# Shaping an antibody against a GNAT acetyltransferase domain

The target is an acetyltransferase (GNAT) domain-containing protein from Actinomycetes. Its site consists mainly of a loop and the helices on either side, and the binder is an antibody Fv.

Target sequence: MTYRFVDTVPTVEEHGALAISVGWHGDFHWESVPASLAGSLCGVVAYDGEEQPVAMGRVVGDGAFYFYLQDVAVHPDHQRQGLGSQVIRRLRDQIEAMAGADCFVGLFATPDGQTLYAREGFVAENTVGMWQVLRPGKE

Starting design: VH: QVELVQSGAEVKKPGESLKISCKGSGYNFDNSPIGWVRQAPGKGLEWMGIIFIKFSIIRYSPSFQGQVTISADKSISTAYLQWSSLKASDTAMYYCATEGPRSNAFAYWGQGTLVTVSS VL: DIALTQPASVSGSPGQSITISCTGTSSFTIKYKKVSWYQQHPGKAPKLMIYDVSKRASGVSNRFSGSKSGNTASLTISGLQAEDEADYYCSSFSKKEKVYVFGGGTKLTVL

Structure prediction before any mutation:
Amino acid sequence: MTYRFVDTVPTVEEHGALAISVGWHGDFHWESVPASLAGSLCGVVAYDGEEQPVAMGRVVGDGAFYFYLQDVAVHPDHQRQGLGSQVIRRLRDQIEAMAGADCFVGLFATPDGQTLYAREGFVAENTVGMWQVLRPGKE
Amino acid sequence: QVELVQSGAEVKKPGESLKISCKGSGYNFDNSPIGWVRQAPGKGLEWMGIIFIKFSIIRYSPSFQGQVTISADKSISTAYLQWSSLKASDTAMYYCATEGPRSNAFAYWGQGTLVTVSS
Amino acid sequence: DIALTQPASVSGSPGQSITISCTGTSSFTIKYKKVSWYQQHPGKAPKLMIYDVSKRASGVSNRFSGSKSGNTASLTISGLQAEDEADYYCSSFSKKEKVYVFGGGTKLTVL
Repeated sequence: MTYRFVDTVPTVEEHGALAISVGWHGDFHWESVPASLAGSLCGVVAYDGEEQPVAMGRVVGDGAFYFYLQDVAVHPDHQRQGLGSQVIRRLRDQIEAMAGADCFVGLFATPDGQTLYAREGFVAENTVGMWQVLRPGKE
Repeated sequence: QVELVQSGAEVKKPGESLKISCKGSGYNFDNSPIGWVRQAPGKGLEWMGIIFIKFSIIRYSPSFQGQVTISADKSISTAYLQWSSLKASDTAMYYCATEGPRSNAFAYWGQGTLVTVSS
Repeated sequence: DIALTQPASVSGSPGQSITISCTGTSSFTIKYKKVSWYQQHPGKAPKLMIYDVSKRASGVSNRFSGSKSGNTASLTISGLQAEDEADYYCSSFSKKEKVYVFGGGTKLTVL
């Protein structure tokens, strides 16, 4: 299988299709996705030979010192083809070009994704990931 | 307010086709998926499938794959559940439901459509 | 097998507290999953009571609470009232299999 990588933020449609394919549809407030994607510093999408999006990733942050990988996903039918590693490497290259100095790159890994990030040099030591979901009041 | 209104009860014979509907209002219909849940008489809830309307993606429970067709028409904010050939074992209550934001919980439910297939 | 196990029935007297359990199977652990609970009165659609393990849905009494320990989620109803008599279902989503799973249901009787 030959894959084509484009260094671009996924579209809403590409993000949605890949998120659904990996079982993440309940992890998003879908009305907020367009604004979220527009807030990305950079991204990557990979396409198969039929031009279907099969992998993605993006970066959020301040563009200088703090960068976070988000939405790194590979379609289940295209896993174990090195796509995850290539997405991460392309995101790292874009961060390096943007930062211009030493910077922090962080993420929250799914249990299934930990090995991928470890192979790409991420470490899970000396800090603890902490998170919560805020649900602001609305009518 | 979020509302899901389903089509009325159906009495059918084995082999007949049927299409039931679920119309959503009070929210952006495209932005929330519609799931279908079956409940046979005196039995529990069974998830049949879900349609992600914005993305035109449909996922079926393995137990129902090939047994029914799920679809939607965005222009009238309506989702559908359809059989090409009903069986007596399709006698059940059928609910549509939609998720709340950032959850895998069905926050809003239709009133149900009772489908009776005489054997 | 991908399933959620609930007791078939539980009972309690008005004013008491009861707990309904929901346990994943070995092939479907819920330790790190969102869990929801639904109440269903006879002839009515299910109503969401609890989502995200412990968050009450809008308009749900604080007598209903949810928790999880390991592979078992629990719905606790305090101060039982006659109208709490209903069927209760837990549910979760399998990201791996991309399916929703409902428990078999628990009939609550208020004596």

The target loop runs from Gly23 to His29, mixing glycines and aromatic rings with the acidic Asp27. Antibody residues are marked HC for the heavy chain or LC for the light chain, and numbered sequentially along each. Every variant is compared with the template, meaning the best design so far. All structures and binding outcomes here are computed, not measured.

## 1. LC Lys95Ser

Is predicted binding tighter or looser after LC Lys95Ser? Much looser. In the template, this CDR-L3 lysine lies against target Gly23 and forms a salt bridge with Asp27. Serine has neither the reach nor the charge, which probably explains the loss, although the variant gives no reliable structure to inspect.

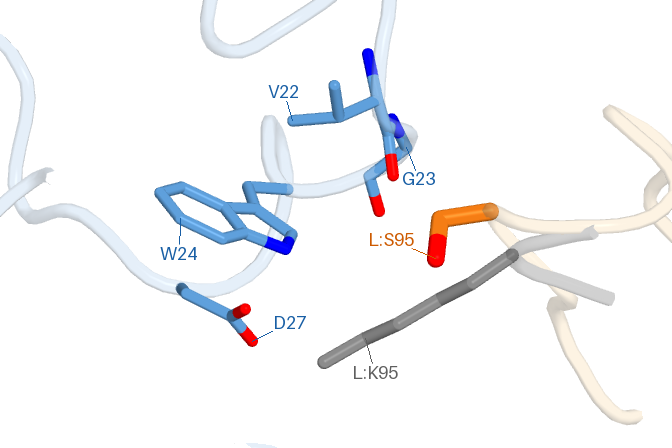
LC Lys95Ser is overlaid on the template's pose, with the old side chain gray, the new one orange, and target Val22, Gly23, Trp24 and Asp27 blue. Dashes in these pictures mark polar contacts in a single prediction; the description keeps to bonds found in a majority of the models.

## 2. LC Lys34Arg

Should we expect LC Lys34Arg to leave binding intact, or alter it? Expect it to become far worse. This CDR-L1 lysine also pairs with target Asp27. Arginine keeps the positive charge, yet the complex cannot be placed with confidence. Its broader, flatter tip may fit poorly here.

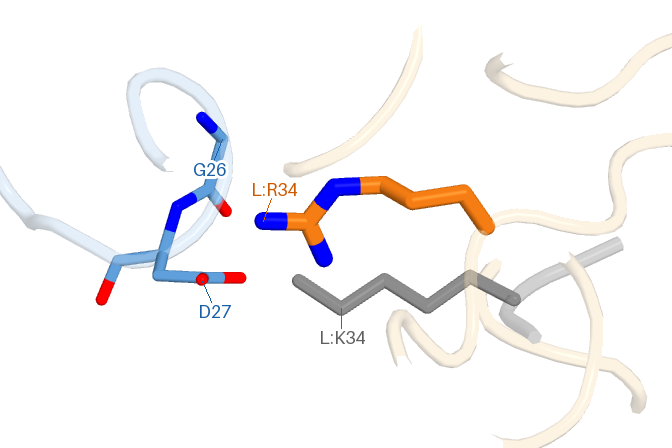
LC Lys34Arg is overlaid on the template's pose beside target Gly26 and Asp27.

## 3. HC Arg102Gly

What is the expected outcome of HC Arg102Gly relative to the template? Binding is likely to be severely impaired. The CDR-H3 arginine hydrogen-bonds to the backbone of target Asp27 and rests against Phe28 and His29, while its own backbone bonds to target Arg135. The variant's pose is uncertain, but glycine removes the side chain and may also loosen the antibody loop.

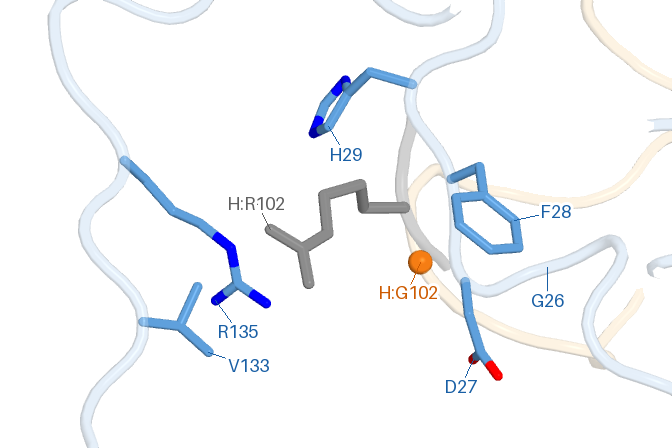
HC Arg102Gly is shown with target Asp27, Phe28, His29 and Arg135.

## 4. HC Phe55Arg

Is HC Phe55Arg a gain, a loss or a wash? A large predicted loss. The CDR-H2 ring nestles among target Glu13, Gly16, Ile20 and Trp30. Arginine yields no dependable pose. Despite the nearby glutamate, this mostly nonpolar patch probably suits a ring better than a charge that needs water.

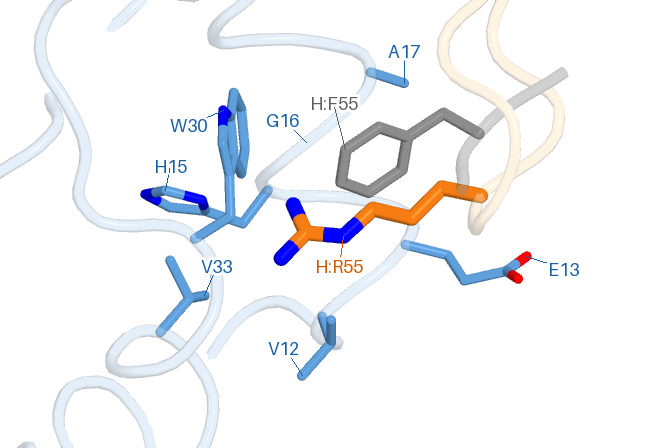
HC Phe55Arg is shown with target Val12, Glu13, Gly16 and Trp30.

## 5. HC Ser103Asn

Does HC Ser103Asn raise, lower or preserve binding? It sharply lowers predicted binding. This CDR-H3 serine shares a backbone-to-backbone hydrogen bond with target Gly26. Asparagine could in principle do the same, and its own placement is unresolved, so the contacts do not explain the result.

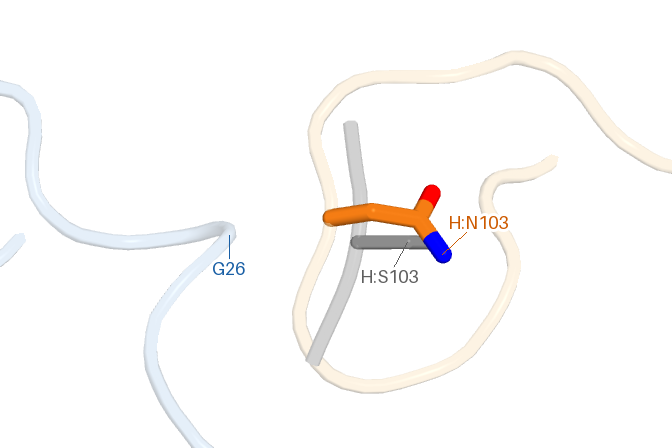
HC Ser103Asn appears next to target Gly26.

## 6. HC Arg102Ile

Is it true that HC Arg102Ile leaves binding unaffected? No, predicted binding drops steeply, and no trustworthy pose emerges. Isoleucine offers nonpolar surface for target Phe28 and His29, but its side chain cannot replace arginine's bond to the Asp27 backbone. Hydrophobic bulk alone seems insufficient.

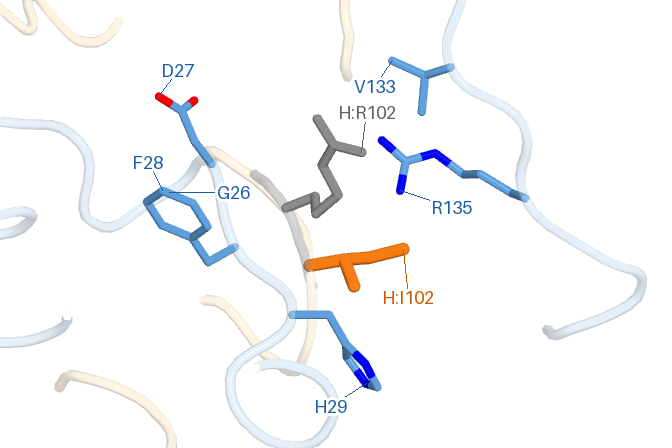
HC Arg102Ile appears with target Asp27, Phe28, His29 and Arg135.

## 7. HC Asn31Val

Tighter or looser after HC Asn31Val? Neither, really, according to the prediction. At this CDR-H1 position, asparagine and valine both touch target Glu31. The two are similar in size, and the result suggests that the amide adds little. The starting design remains the template.

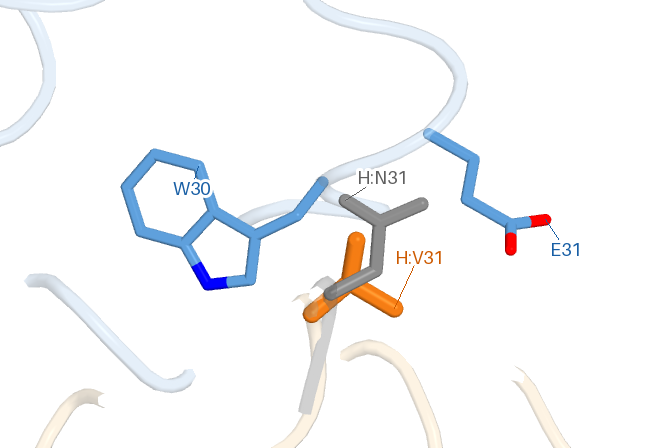
HC Asn31Val is drawn beside target Trp30 and Glu31.

## 8. HC Arg102Glu

Would HC Arg102Glu leave binding intact, or shift it? The predicted shift is much for the worse, with no convincing pose. Glutamate cannot donate arginine's hydrogen bond to the backbone of target Asp27, and that acidic residue may repel it. Together with glycine and isoleucine, it points to a need for a long hydrogen-bond donor.

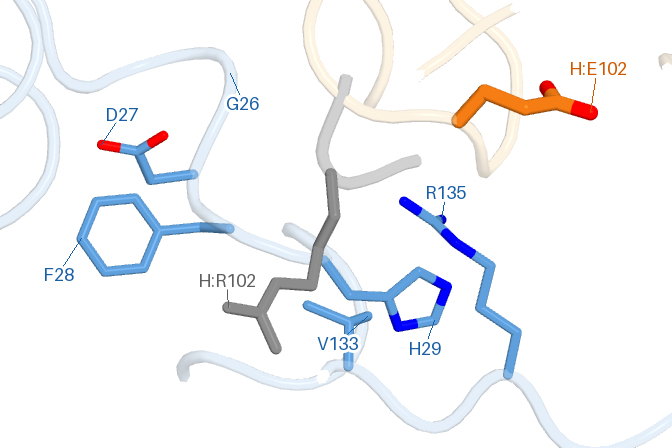
HC Arg102Glu is laid onto the template's pose near target Asp27, Phe28, His29 and Arg135.

## 9. HC Glu99Thr

How is HC Glu99Thr expected to compare with the template? Binding is likely impaired. The CDR-H3 glutamate hydrogen-bonds to target His25. Threonine is polar too, but may be too short to reach the histidine; the modelled complex is too uncertain to confirm this.

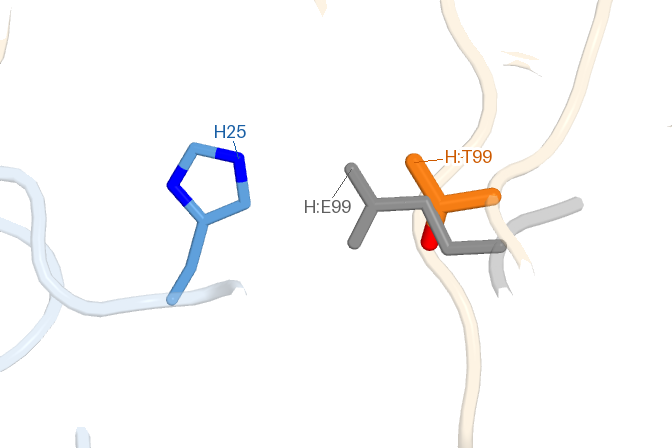
HC Glu99Thr is shown beside target His25.

## 10. HC Asn104Ser

Gain, loss or wash for HC Asn104Ser? A heavy loss in computed binding. This CDR-H3 asparagine is another hydrogen-bond partner of target His25. Serine's contacts cannot be assigned reliably, but shortening the side chain plausibly leaves a gap against the target loop.

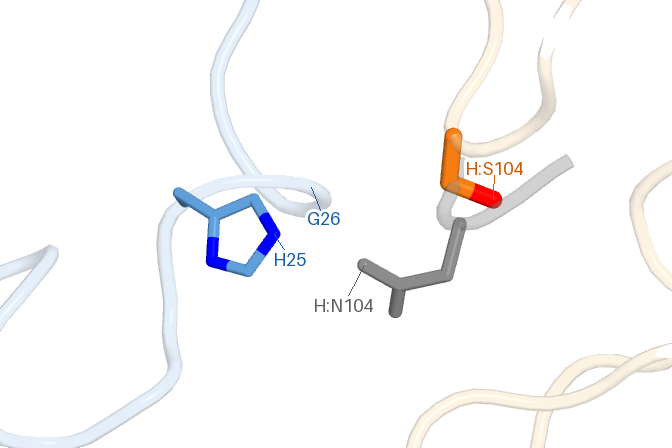
HC Asn104Ser is shown with target His25 and Gly26.

## 11. HC Phe52Thr

Consider HC Phe52Thr: does it raise, lower or preserve binding? It greatly lowers modelled binding. The CDR-H2 phenylalanine touches target Ile20 and His25, spanning helix and loop. No clear binding arrangement emerges with threonine, which is probably too small to cover both.

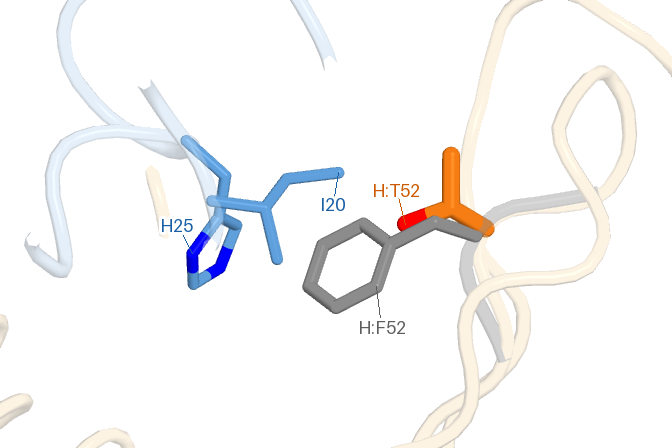
HC Phe52Thr is superimposed on the template's pose with target Ile20 and His25.

## 12. LC Lys95Thr

Would binding be unaffected by LC Lys95Thr? No, it is predicted to drop, and the pose is again in doubt. Like serine, threonine is short and neutral, so it presumably gives up the salt bridge to target Asp27 and some contact with Gly23. The template stays as it is.

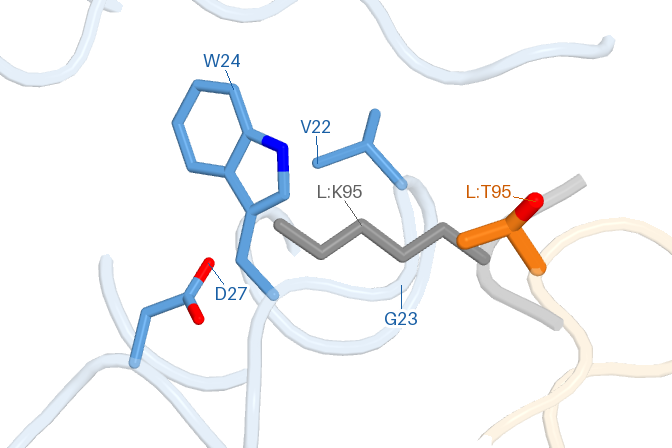
LC Lys95Thr is laid onto the template's pose near target Val22, Gly23, Trp24 and Asp27.

## 13. HC Asn104Tyr

Does HC Asn104Tyr make binding tighter or looser? Much tighter, in the prediction. Where asparagine bonds to target His25, tyrosine lies along the stretch from Trp24 to Asp27. It hydrogen-bonds to the backbones of target Gly23, Trp24 and Gly26, and to Asp27. Glycines leave a backbone accessible, which probably suits a flat ring tipped with a hydroxyl.

Elsewhere, HC Asn31 gains contact with target Trp30, while LC Lys34 loses its salt bridge to target Asp27. This variant becomes the template.

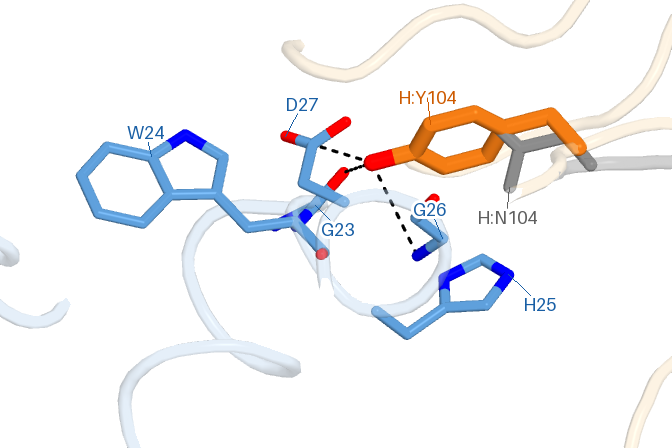
HC Asn104Tyr is shown with the target loop from Gly23 to Asp27.

## 14. HC Asn31Arg

Should we expect HC Asn31Arg to keep binding intact, or alter it? Expect it to worsen. Arginine forms a salt bridge with target Glu31 but gives up asparagine's contact with Trp30, and HC Arg102 loses its bond to the target Asp27 backbone. The new charge pair apparently fails to repay those losses, and the change is not kept.

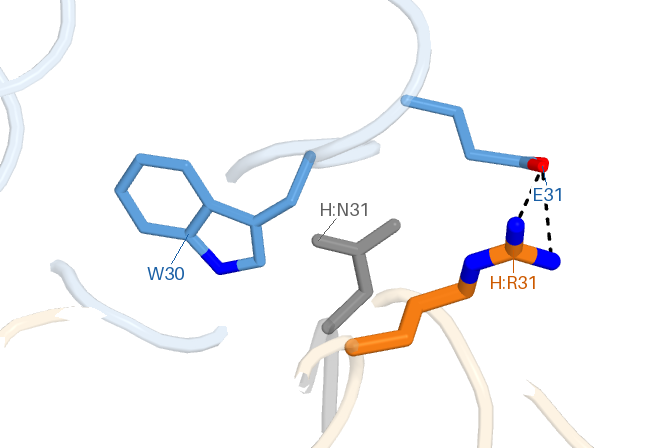
HC Asn31Arg appears beside target Trp30 and Glu31.

## 15. HC Asn31Trp

What is the predicted outcome of HC Asn31Trp relative to the template? Binding is likely improved. Tryptophan keeps the contacts with target Trp30 and Glu31 and extends to Val12 and Pro34, while HC Asn28 gains a hydrogen bond to target Glu31. The broad ring probably helps by covering nonpolar surface that asparagine, valine and arginine miss. The change joins HC Tyr104 in the template.

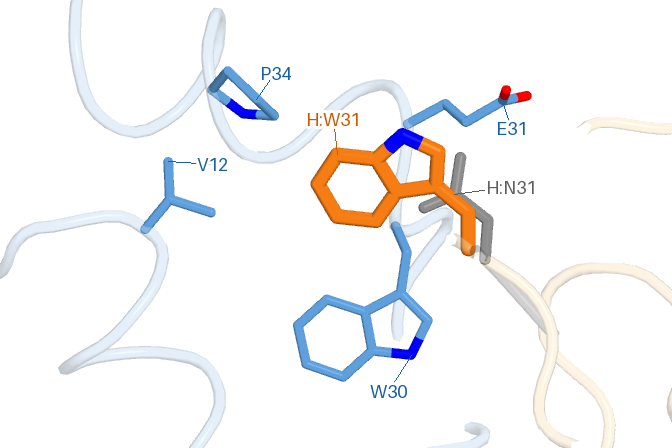
HC Asn31Trp appears with target Val12, Trp30, Glu31 and Pro34.

## 16. HC Tyr104Thr

A quick check on HC Tyr104Thr: gain, loss or wash? A large loss in predicted binding. Threonine touches only target His25 and makes none of tyrosine's hydrogen bonds, and LC Lys98 loses its packing against target Ser21. A hydroxyl seems of little use without the length to deliver it, so the template keeps tyrosine.

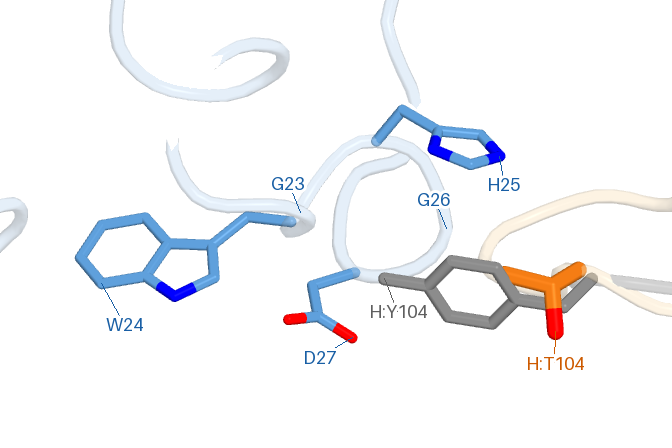
HC Tyr104Thr is drawn with target residues Gly23 to Asp27.

## 17. HC Tyr104Ile

Does HC Tyr104Ile raise, lower or preserve binding? It lowers expected binding by a wide margin. Isoleucine likewise reaches only target His25, while LC Phe93 and LC Lys98 both lose contact with target Gly23. A branched hydrophobic group appears unable to replace tyrosine's flat shape and polar tip.

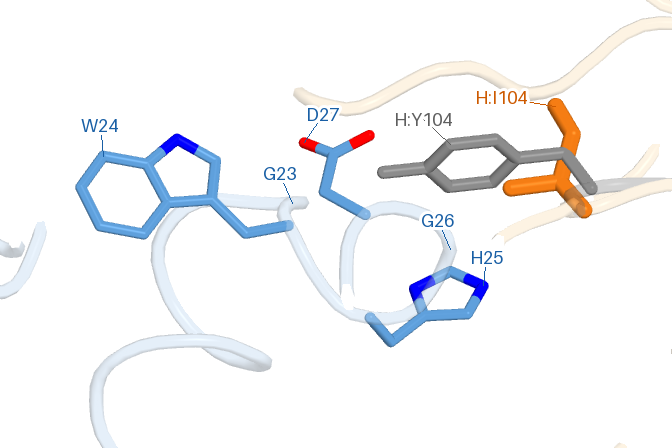
HC Tyr104Ile is drawn beside the target loop from Gly23 to Asp27.

## What the target wants from a binder

The best design overall carries HC Asn31Trp + HC Asn104Tyr and is predicted to bind far better than the start. Its modelled interface is moderately confident.

Final design: VH: QVELVQSGAEVKKPGESLKISCKGSGYNFDWSPIGWVRQAPGKGLEWMGIIFIKFSIIRYSPSFQGQVTISADKSISTAYLQWSSLKASDTAMYYCATEGPRSYAFAYWGQGTLVTVSS VL: DIALTQPASVSGSPGQSITISCTGTSSFTIKYKKVSWYQQHPGKAPKLMIYDVSKRASGVSNRFSGSKSGNTASLTISGLQAEDEADYYCSSFSKKEKVYVFGGGTKLTVL

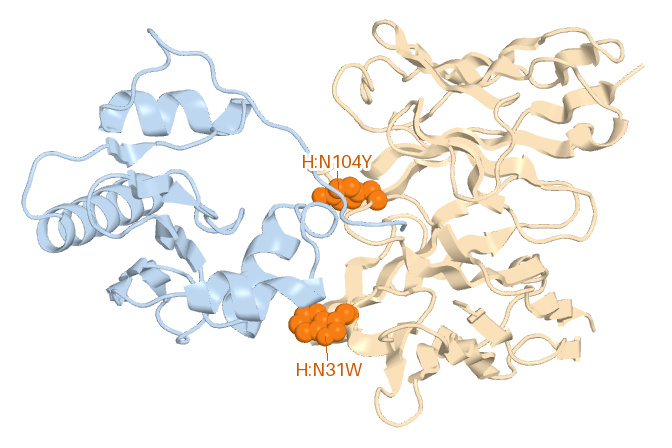
The final complex shows the target in pale blue and the binder in pale orange, with the side chains from HC Asn31Trp + HC Asn104Tyr as orange spheres.

The predictions favor aromatic side chains that cover the target's loop and helices. Tyrosine at HC 104 brings the largest gain, combining packing with hydrogen bonds along the loop. Tryptophan at HC 31 reaches target Val12 and Pro34, while HC Phe52 and HC Phe55 cover the surface around target Ile20.

Around those rings, the predictions favor polar side chains with enough reach: HC Glu99 for target His25, HC Arg102 for the backbone of target Asp27, and LC Lys95 for that aspartate's charge. They also favor keeping HC Ser103 and LC Lys34, though the reasons are less clear.

They argue against shortening these long side chains, putting arginine in place of HC Phe55, or assuming that a swap between like charges is harmless. At HC 31, they favor broad packing over an added salt bridge.